The surface this antibody covers is a mostly helical patch, with two helical stretches and the short loop between them, on a DUF4287 domain-containing protein from a Chloroflexota bacterium. The binder is an Fv. All structures and outcomes here are computed predictions, and none has been checked at the bench.

Target sequence: MTLQDHLADPKFRSYITNIEAKTGNGPDDFIRLARKKGFLEPGVKAGPIIEWLNKDFGLGRGHAMAVVVVLRTAGGK

Starting design: VH: EVQLVQSGAEVKKPGESLKISCKGSGYTFTSYHISWVRQMPGKGLEWMGFIHPGLSVTNYAPSFQGQVTISADKSISTAYLQWSSLKASDTAMYYCARGLSRSSPKVLGSWGQGTLVTVSS VL: DIQMTQSPSSLSASVGDRVTITCRASQSIDNRLAWYQQKPGKAPKLLIYAASTLQSGVPSRFSGSGSGTDFTLTISSLQPEDFATYYCQQYEIPPATFGQGTKVEIK

A model of the two together, with the target as the first chain:
């Protein structure tokens, strides 16, 4: 599924909107930052990504999982 | 035409509460983040946190988490910074600032004039 | 937190001088760096964002360069109204942090 496919879901879109409001970062920002961390490589597990998002951006598990979904749409491109 | 007008200077004693204000005009208040920035006397700038007034979502720098409260009343286009119990070390100039754009909220494009808070015995 | 270190802390210069201020980040911030000018008793004013993009209304004698960890603000020909304190700010990794400032004074 593409990012646009996920954004068609109102619940997912609401998560992204709230994450942007809380962090000042949109999907493209997280993709850029995650690429620098190597988190877009095939086979990277969600756990380290969630820990990074919690530590550096203060995101709870639900919001962090939404960002993981965003990152997985950009992986391998 | 973006304007941020802050409340006037305050002289307080330690232990007192305080709520200072920042009224925005010339833009859609609910669509842009408002940051608060502290400048202690003779010192540099410190980002304290911001609020998205439309969603009432806040974020604080770690050193300010639990030390202040950032809020907004979108019906009067006003953001607030408040302390429940002031300390002498809270003596500083406090600025509000609006994000440069909706997508660049952490770049501070428009600034209020500042509110001087003095806390002394 | 990312620490931003400015150099020098202060400098004295004459009208017409070329002034260079540097800012170093403790880790890479790509180009997510802004420069602000603050005159005594006044709020800061945004000059440059994205390391090198001039904010609307800012004179072209101001320029910025750099990426990663090392950044420079240059004033090509200092004017009387440019005597102020200058701050860099990173906005890549929360919390946004400022350099300690560089005061530019009349020689």
């Amino acid at each position: 599924m593409t990012l646009q496919d996920h954004l068609a879901d109102p619940k997912f879109r609401s998560y992204i909107t709230n994450i942007e409001a809380k962090t000042g970062n949109g999907p493209d920002d997280f993709i850029r930052l995650a690429r620098k961390k190597g988190f877009l490589e095939p086979g990277v597990k969600a756990g380290p990504i969630i820990e990074w998002l919690n530590k550096d951006f203060g995101l709870g598990r639900g919001h962090a999982m939404a960002v993981v979904v965003v990152l997985r749409t950009a992986g391998g491109k | 035409e973006v304007q941020l007008v802050q409340s006037g200077a305050e002289v307080k004693k330690p232990g007192e509460s305080l709520k200072i204000s920042c009224k925005g005009s010339g833009y859609t208040f609910t669509s842009y983040h408002i940051s608060w920035v502290r400048q202690m006397p003779g010192k540099g700038l410190e980002w304290m946190g911001f609020i998205h007034p439309g969603l009432s979502v806040t974020n604080y720098a770690p050193s300010f988490q639990g030390q202040v409260t950032i809020s907004a009343d979108k019906s009067i286009s006003t953001a607030y910074l408040q302390w429940s119990s002031l300390k002498a070390s809270d003596t500083a100039m406090y600025y509000c600032a609006r994000g440069l754009s909706r997508s660049s909220p952490k770049v501070l494009g428009s600034w209020g004039q500042g509110t001087l808070v003095t806390v002394s015995s | 937190d990312i620490q931003m270190t400015q150099s020098p802390s202060s400098l004295s210069a004459s009208v017409g001088d070329r002034v260079t201020i540097t800012c170093r980040a403790s880790q890479s911030i790509d180009n997510r760096l802004a420069w602000y000018q603050q005159k005594p008793g006044k709020a800061p004013k945004l000059l440059i964002y994205a390391a090198s993009t001039l904010q609307s209304g800012v004179p072209s004698r101001f320029s910025g360069s750099g990426s990663g960890t090392d950044f420079t603000l240059t004033i090509s020909s200092l004017q009387p109204e440019d005597f102020a304190t200058y701050y860099c700010q990173q906005y890549e990794i929360p919390p946004a942090t400022f350099g300690q400032g560089t005061k530019v004074e009349i020689k």

Binder residues carry H: for the heavy chain or L: for the light chain, and residues without a prefix belong to the target. Numbering runs sequentially along each chain and follows no antibody scheme. Watch position 32, since both the target and the light chain have an arginine there. Each trial is built on and compared with the current lead, which at first is the starting design.

Trial 1 makes the replacement L:R32N in CDR-L1, and predicted affinity falls. L:Arg32 lies against the target's Arg32, an arrangement that looks unfavorable because it brings two positive charges together. Asparagine removes that charge pairing but hardly reaches the target residue. The likely reading is that the packing of the long side chain is worth more than the repulsion costs.

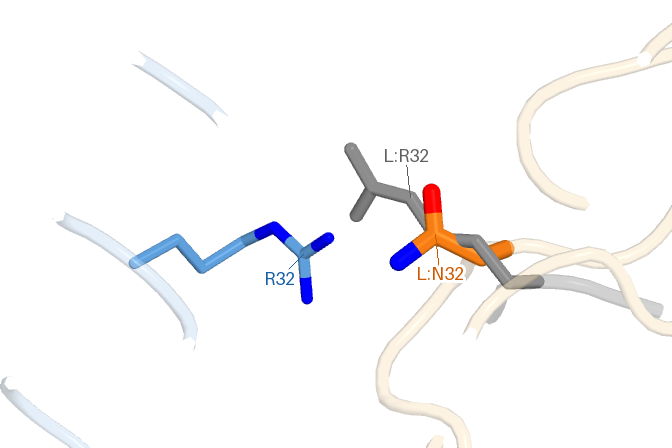
L:R32N beside target Arg32, with the old side chain in gray, the new one in orange and the target in blue. In every panel, a dashed line is a polar contact in that particular model; the text follows the consensus of the predictions, so the two can differ.

Trial 2, H:K106L in CDR-H3, leaves predicted affinity about where it was. The lysine hydrogen-bonds to Asn25 in the target's loop, whereas leucine finds no lasting partner. Elsewhere, L:Ile93 picks up a contact with Phe57. Either the hydrogen bond is worth little or the new packing offsets its loss. The lysine stays.

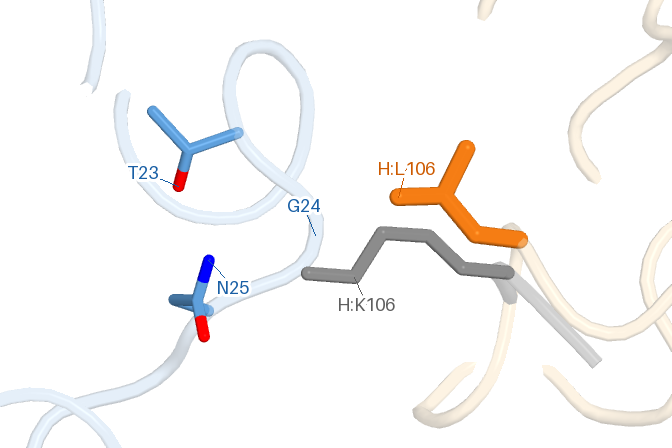
H:K106L with target Thr23, Gly24 and Asn25.

In trial 3, H:T58D in CDR-H2 is neither favored nor disfavored by the calculation. Threonine only grazes Lys22, and with aspartate there is a backbone hydrogen bond to that residue. An acid near a lysine might suggest a salt bridge, but none appears, which may be why nothing is gained. The replacement is not kept.

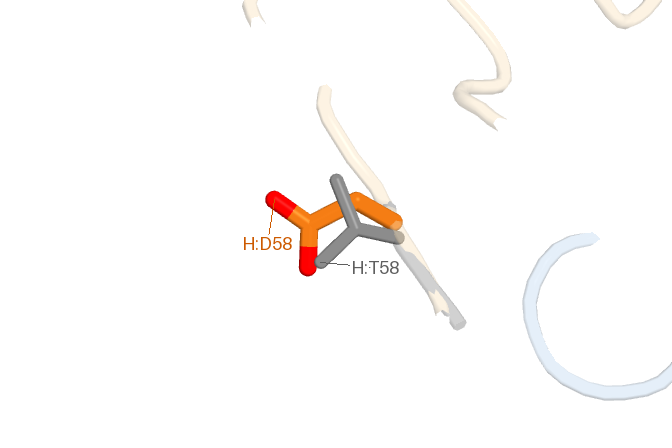
H:T58D, with no target residue near enough to be drawn.

Trial 4 introduces L:D30A in CDR-L1, and the variant is predicted to bind more weakly. L:Asp30 forms a salt bridge with Lys36, while alanine, short and uncharged, has no consistent contact. This helix presents both Arg32 and Lys36, so a negative charge facing it appears to be useful.

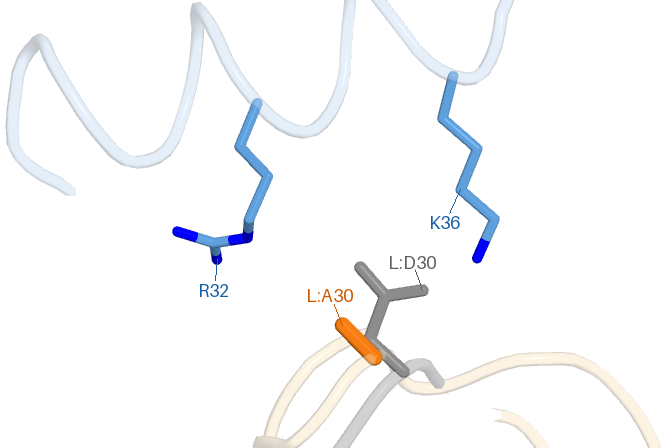
L:D30A with target Arg32 and Lys36.

Trial 5 combines H:P105Y/L:R32H, and predicted affinity falls sharply. In the current lead, H:Pro105 of CDR-H3 rests on Gly24 and L:Arg32 on Arg32. The variant cannot be placed on the target with confidence, so there are no new contacts to interpret. Tyrosine may be too large for the close approach that a glycine allows, and histidine may lose the arginine's packing, but the two effects cannot be separated.

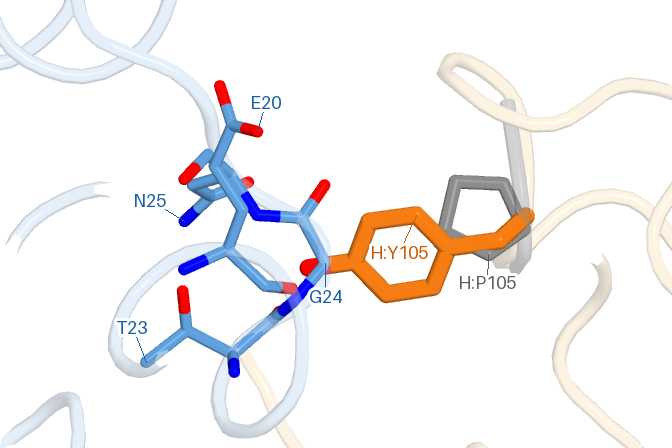
H:P105Y laid onto the earlier design's pose, with target Glu20, Thr23, Gly24 and Asn25.

With L:P94V in CDR-L3, trial 6 gives a design predicted to bind more tightly. The proline packs against Phe57, whereas valine only brushes Thr23 and Asp56, so the contacts of this position do not explain the gain. Its neighbor L:Ile93, however, now settles against Leu33. Proline restricts the backbone, and removing it may let the loop make that hydrophobic contact. This variant becomes the current lead.

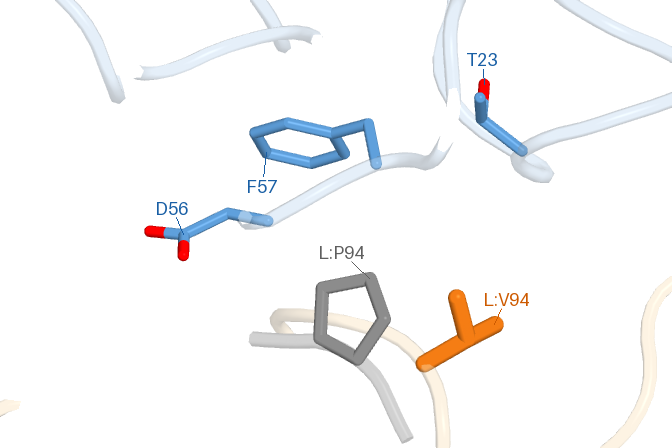
L:P94V with target Thr23, Asp56 and Phe57.

Trial 7, H:H52D/H:K106V, is strongly disfavored by the calculation. Beforehand, H:His52 of CDR-H2 sits against Ala21 and H:Lys106 bonds to Asn25; afterward, no reliable binding mode emerges. Because leucine was tolerated at H:106, suspicion falls on the aspartate, which would put a charge against a nonpolar methyl group. That is only an inference, since the β-branched valine need not behave like leucine.

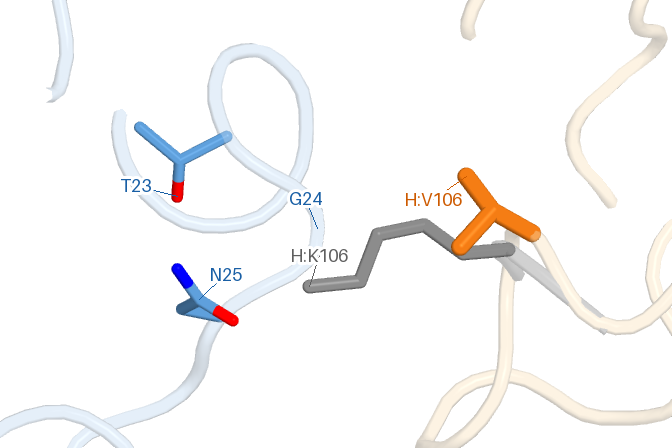
H:K106V superimposed on the earlier design's pose, with target Thr23, Gly24 and Asn25.

Trial 8 changes two CDR-H2 residues, H:F50A/H:L55D, and the result is predicted to bind far worse. In the current lead, H:Phe50 covers Lys22 and Gly24, and H:Leu55 leans on Thr17. The variant yields no trustworthy complex. One replacement removes an aromatic ring and the other turns a hydrophobic side chain into a charged one, so lost nonpolar packing is a plausible cause, though neither can be blamed alone.

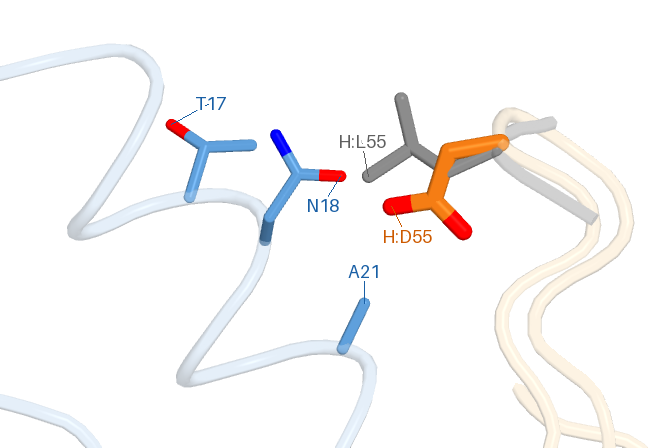
H:L55D laid onto the earlier design's pose, with target Thr17, Asn18 and Ala21.

In trial 9, the single CDR-H2 replacement H:N59W produces a large fall in predicted affinity. The asparagine hydrogen-bonds to the backbone of Lys22. Tryptophan loses that bond and, for all its size, makes only glancing contact with the same residue. A bond to the main chain demands a particular length and orientation, which the small amide seems to supply.

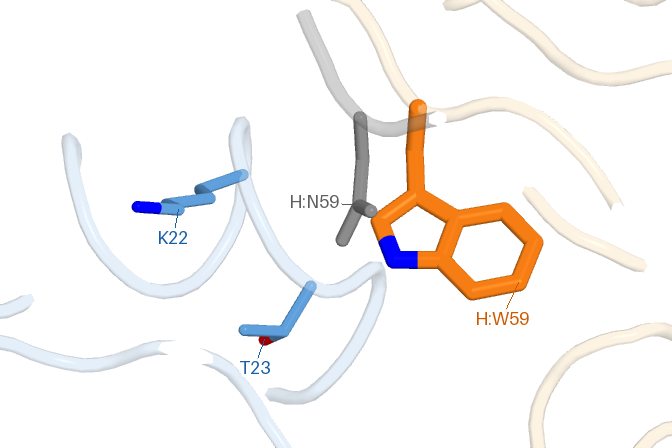
H:N59W with target Lys22 and Thr23.

Trial 10 tests H:N59M/L:I29L, which is far inferior by the score. Methionine does pack against Lys22, but the backbone hydrogen bond is again missing. At L:29 in CDR-L1, isoleucine and leucine both just skim Lys36. The light-chain replacement could contribute, yet together with trial 9 this suggests that nonpolar contact cannot stand in for the polar bond of H:Asn59.

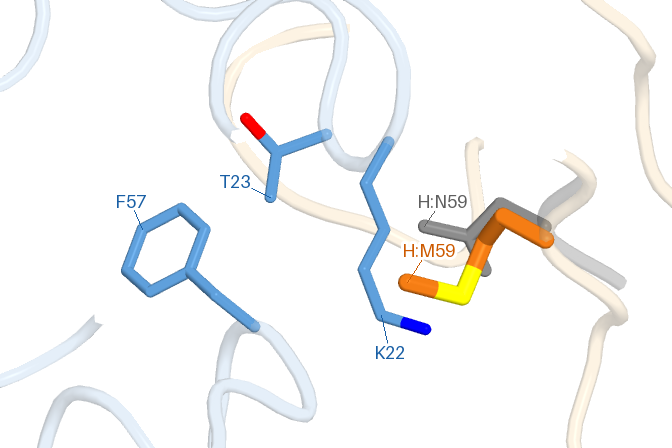
H:N59M with target Lys22, Thr23 and Phe57.

Trial 11 pairs H:V57S/L:E92D, and predicted affinity rises. In CDR-H2, valine contacts Ala21 and Lys22, while serine keeps only Ala21. In CDR-L3, aspartate retains the glutamate's salt bridges to Arg32 and Lys36 but gives up its packing against Leu33.

The gains appear at other positions: H:Leu55 now reaches Ala21, and L:Arg32 forms a salt bridge with Asp29. The two smaller side chains may let the surrounding loops seat differently, although neither replacement is tested alone and so neither gets the credit. Both are carried forward in the current lead, along with L:P94V.

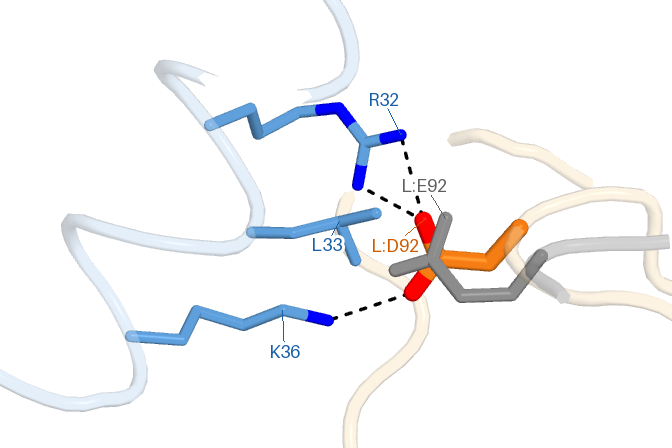
L:E92D with target Arg32, Leu33 and Lys36.

Trial 12 makes H:S57I, and the design is predicted to bind about as well as before. Isoleucine spreads across Asn18, Ala21 and Lys22, where serine meets only Ala21, and H:Lys106 gains a contact with Gly24. Meanwhile, H:Leu55 loses its hold on both Thr17 and Ala21. This looks like a trade between neighbors sharing one small surface, and the serine is retained.

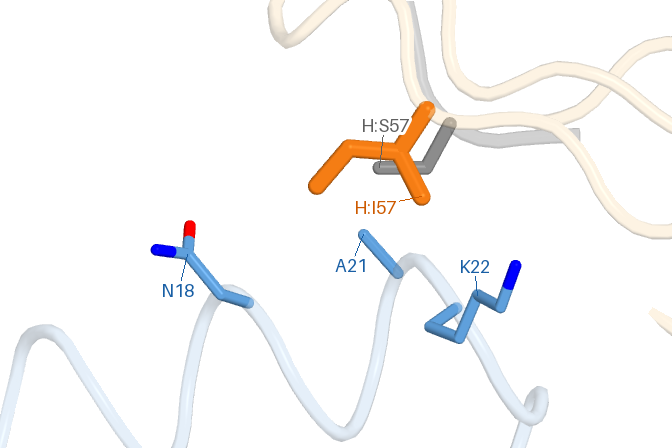
H:S57I with target Asn18, Ala21 and Lys22.

In trial 13, L:I29Q is disfavored by the calculation. Old and new side chains alike make only marginal contact with Lys36, but the adjacent L:Ser28 loses its backbone hydrogen bond to that lysine. A hydrophobic residue at this point in CDR-L1 usually faces inward and anchors the loop, so a polar glutamine may disturb the shape that positions the serine.

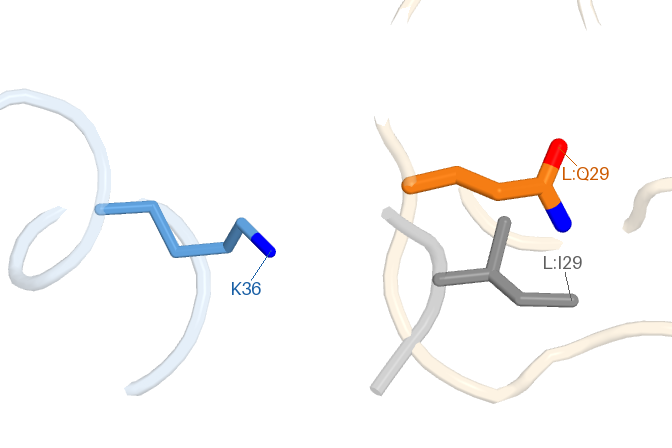
L:I29Q with target Lys36.

Trial 14 brings in H:H33R/L:R32Q, and the variant is predicted to bind much more weakly. H:His33 of CDR-H1 both packs against Ala21 and hydrogen-bonds to its backbone, while L:Arg32 bridges to Asp29 and lies along Arg32. The variant has no dependable placement on the target. Arginine may be too long for the histidine's spot, and neutral glutamine cannot form a salt bridge, so either or both could be responsible.

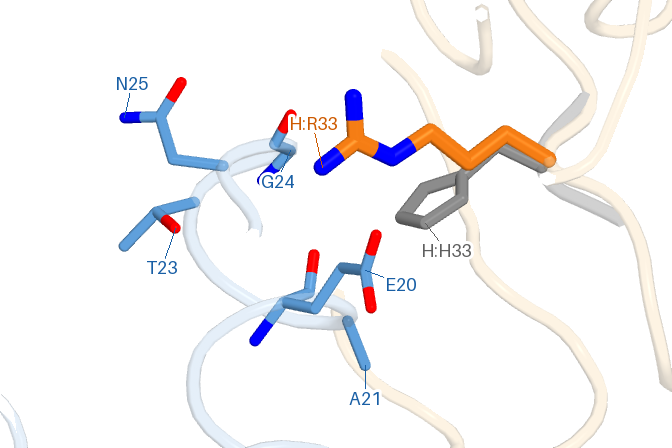
H:H33R overlaid on the earlier design's pose, with target Glu20, Ala21, Thr23, Gly24 and Asn25.

For trial 15 the replacements are H:H52K/L:R32I, and predicted affinity falls steeply. They remove the histidine ring that meets Ala21 and the arginine that engages Asp29 and Arg32, and the resulting complex is too uncertain to read. Both variants altering H:His52 fare badly, with opposite charges there, which hints that the compact ring matters. Each also carries a second replacement, however.

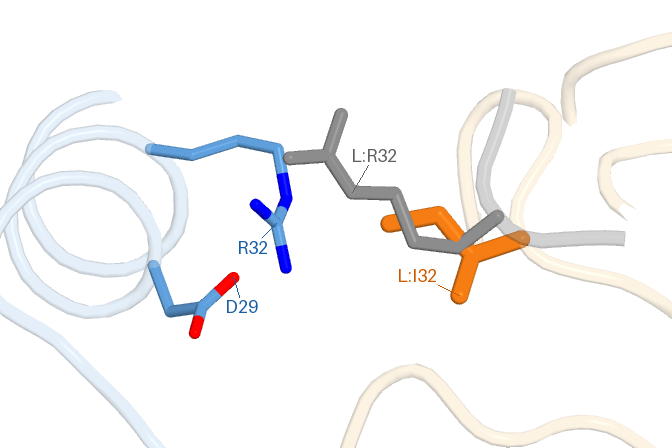
L:R32I with target Asp29 and Arg32.

Trial 16, L:V94L, is superior by the score. Leucine, like valine, makes only faint contact with Thr23, and no new interaction shows up elsewhere, so the contacts leave this improvement unexplained. The leucine goes into the current lead.

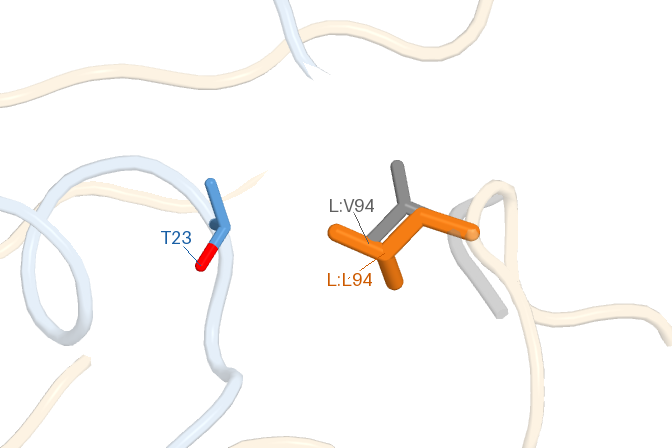
L:V94L with target Thr23.

Trial 17 introduces H:P105M, and the design is predicted to bind worse. Proline sits against Gly24, whereas methionine holds no stable contact. H:His33 gains a hydrogen bond to the backbone of Glu20 and H:Lys106 moves against Gly24, but these evidently do not compensate. A small, rigid ring probably suits this loop better than a long, flexible chain, which is also consistent with the tyrosine variant in trial 5.

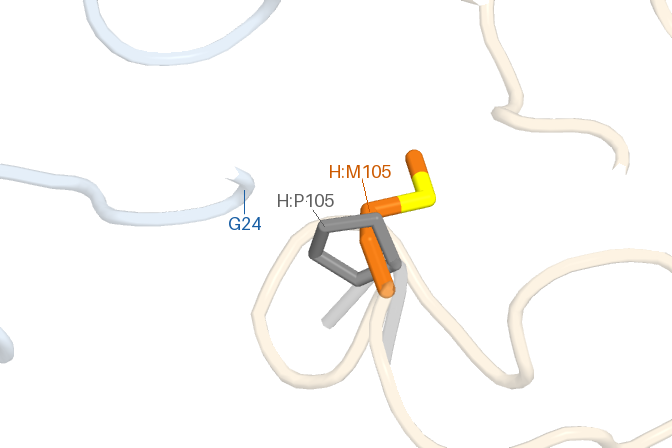
H:P105M with target Gly24.

The best design overall is the one from trial 16. It differs from the start by H:V57S/L:E92D/L:P94L and is predicted to bind far better, with a confidently modelled interface.

Final design: VH: EVQLVQSGAEVKKPGESLKISCKGSGYTFTSYHISWVRQMPGKGLEWMGFIHPGLSSTNYAPSFQGQVTISADKSISTAYLQWSSLKASDTAMYYCARGLSRSSPKVLGSWGQGTLVTVSS VL: DIQMTQSPSSLSASVGDRVTITCRASQSIDNRLAWYQQKPGKAPKLLIYAASTLQSGVPSRFSGSGSGTDFTLTISSLQPEDFATYYCQQYDILPATFGQGTKVEIK

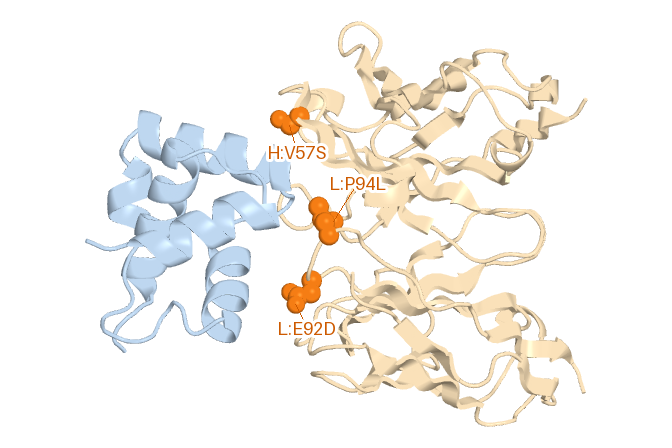
The whole final complex, with the target in pale blue, the binder in pale orange and the side chains that differ from the start as orange spheres.

The predictions favor a binder that treats this site as two patches. The heavy chain covers the stretch from Thr17 to Asn25 with close packing and hydrogen bonds to the target's backbone. The best-supported choices, from single replacements, are a small amide at H:59 for the Lys22 backbone and a compact proline at H:105 against Gly24. Histidines at H:33 and H:52 around Ala21, an aromatic ring at H:50 and a hydrophobic side chain at H:55 also look worth keeping, though that evidence comes only from paired replacements. H:57, H:58 and H:106 each tolerate some change.

On the helix bearing Asp29, Arg32 and Lys36, the calculation favors complementary charges from the light chain. In the final model, L:Asp30 bridges to Arg32 and packs against Lys36, L:Asp92 bridges to both, and L:Arg32 pairs with Asp29. Nonpolar residues support these, with isoleucine preferred over glutamine at L:29, L:Ile93 resting on Leu33, and leucine preferred over valine or proline at L:94.

By the same predictions, avoid trading the backbone hydrogen bond at H:59 for bulk, putting large side chains at H:105, adding charges to the heavy-chain cluster around Ala21, or stripping the acid from L:30. Removing L:Arg32 just because it sits near a like charge is also unpromising, since every variant that replaces it is predicted to bind more weakly.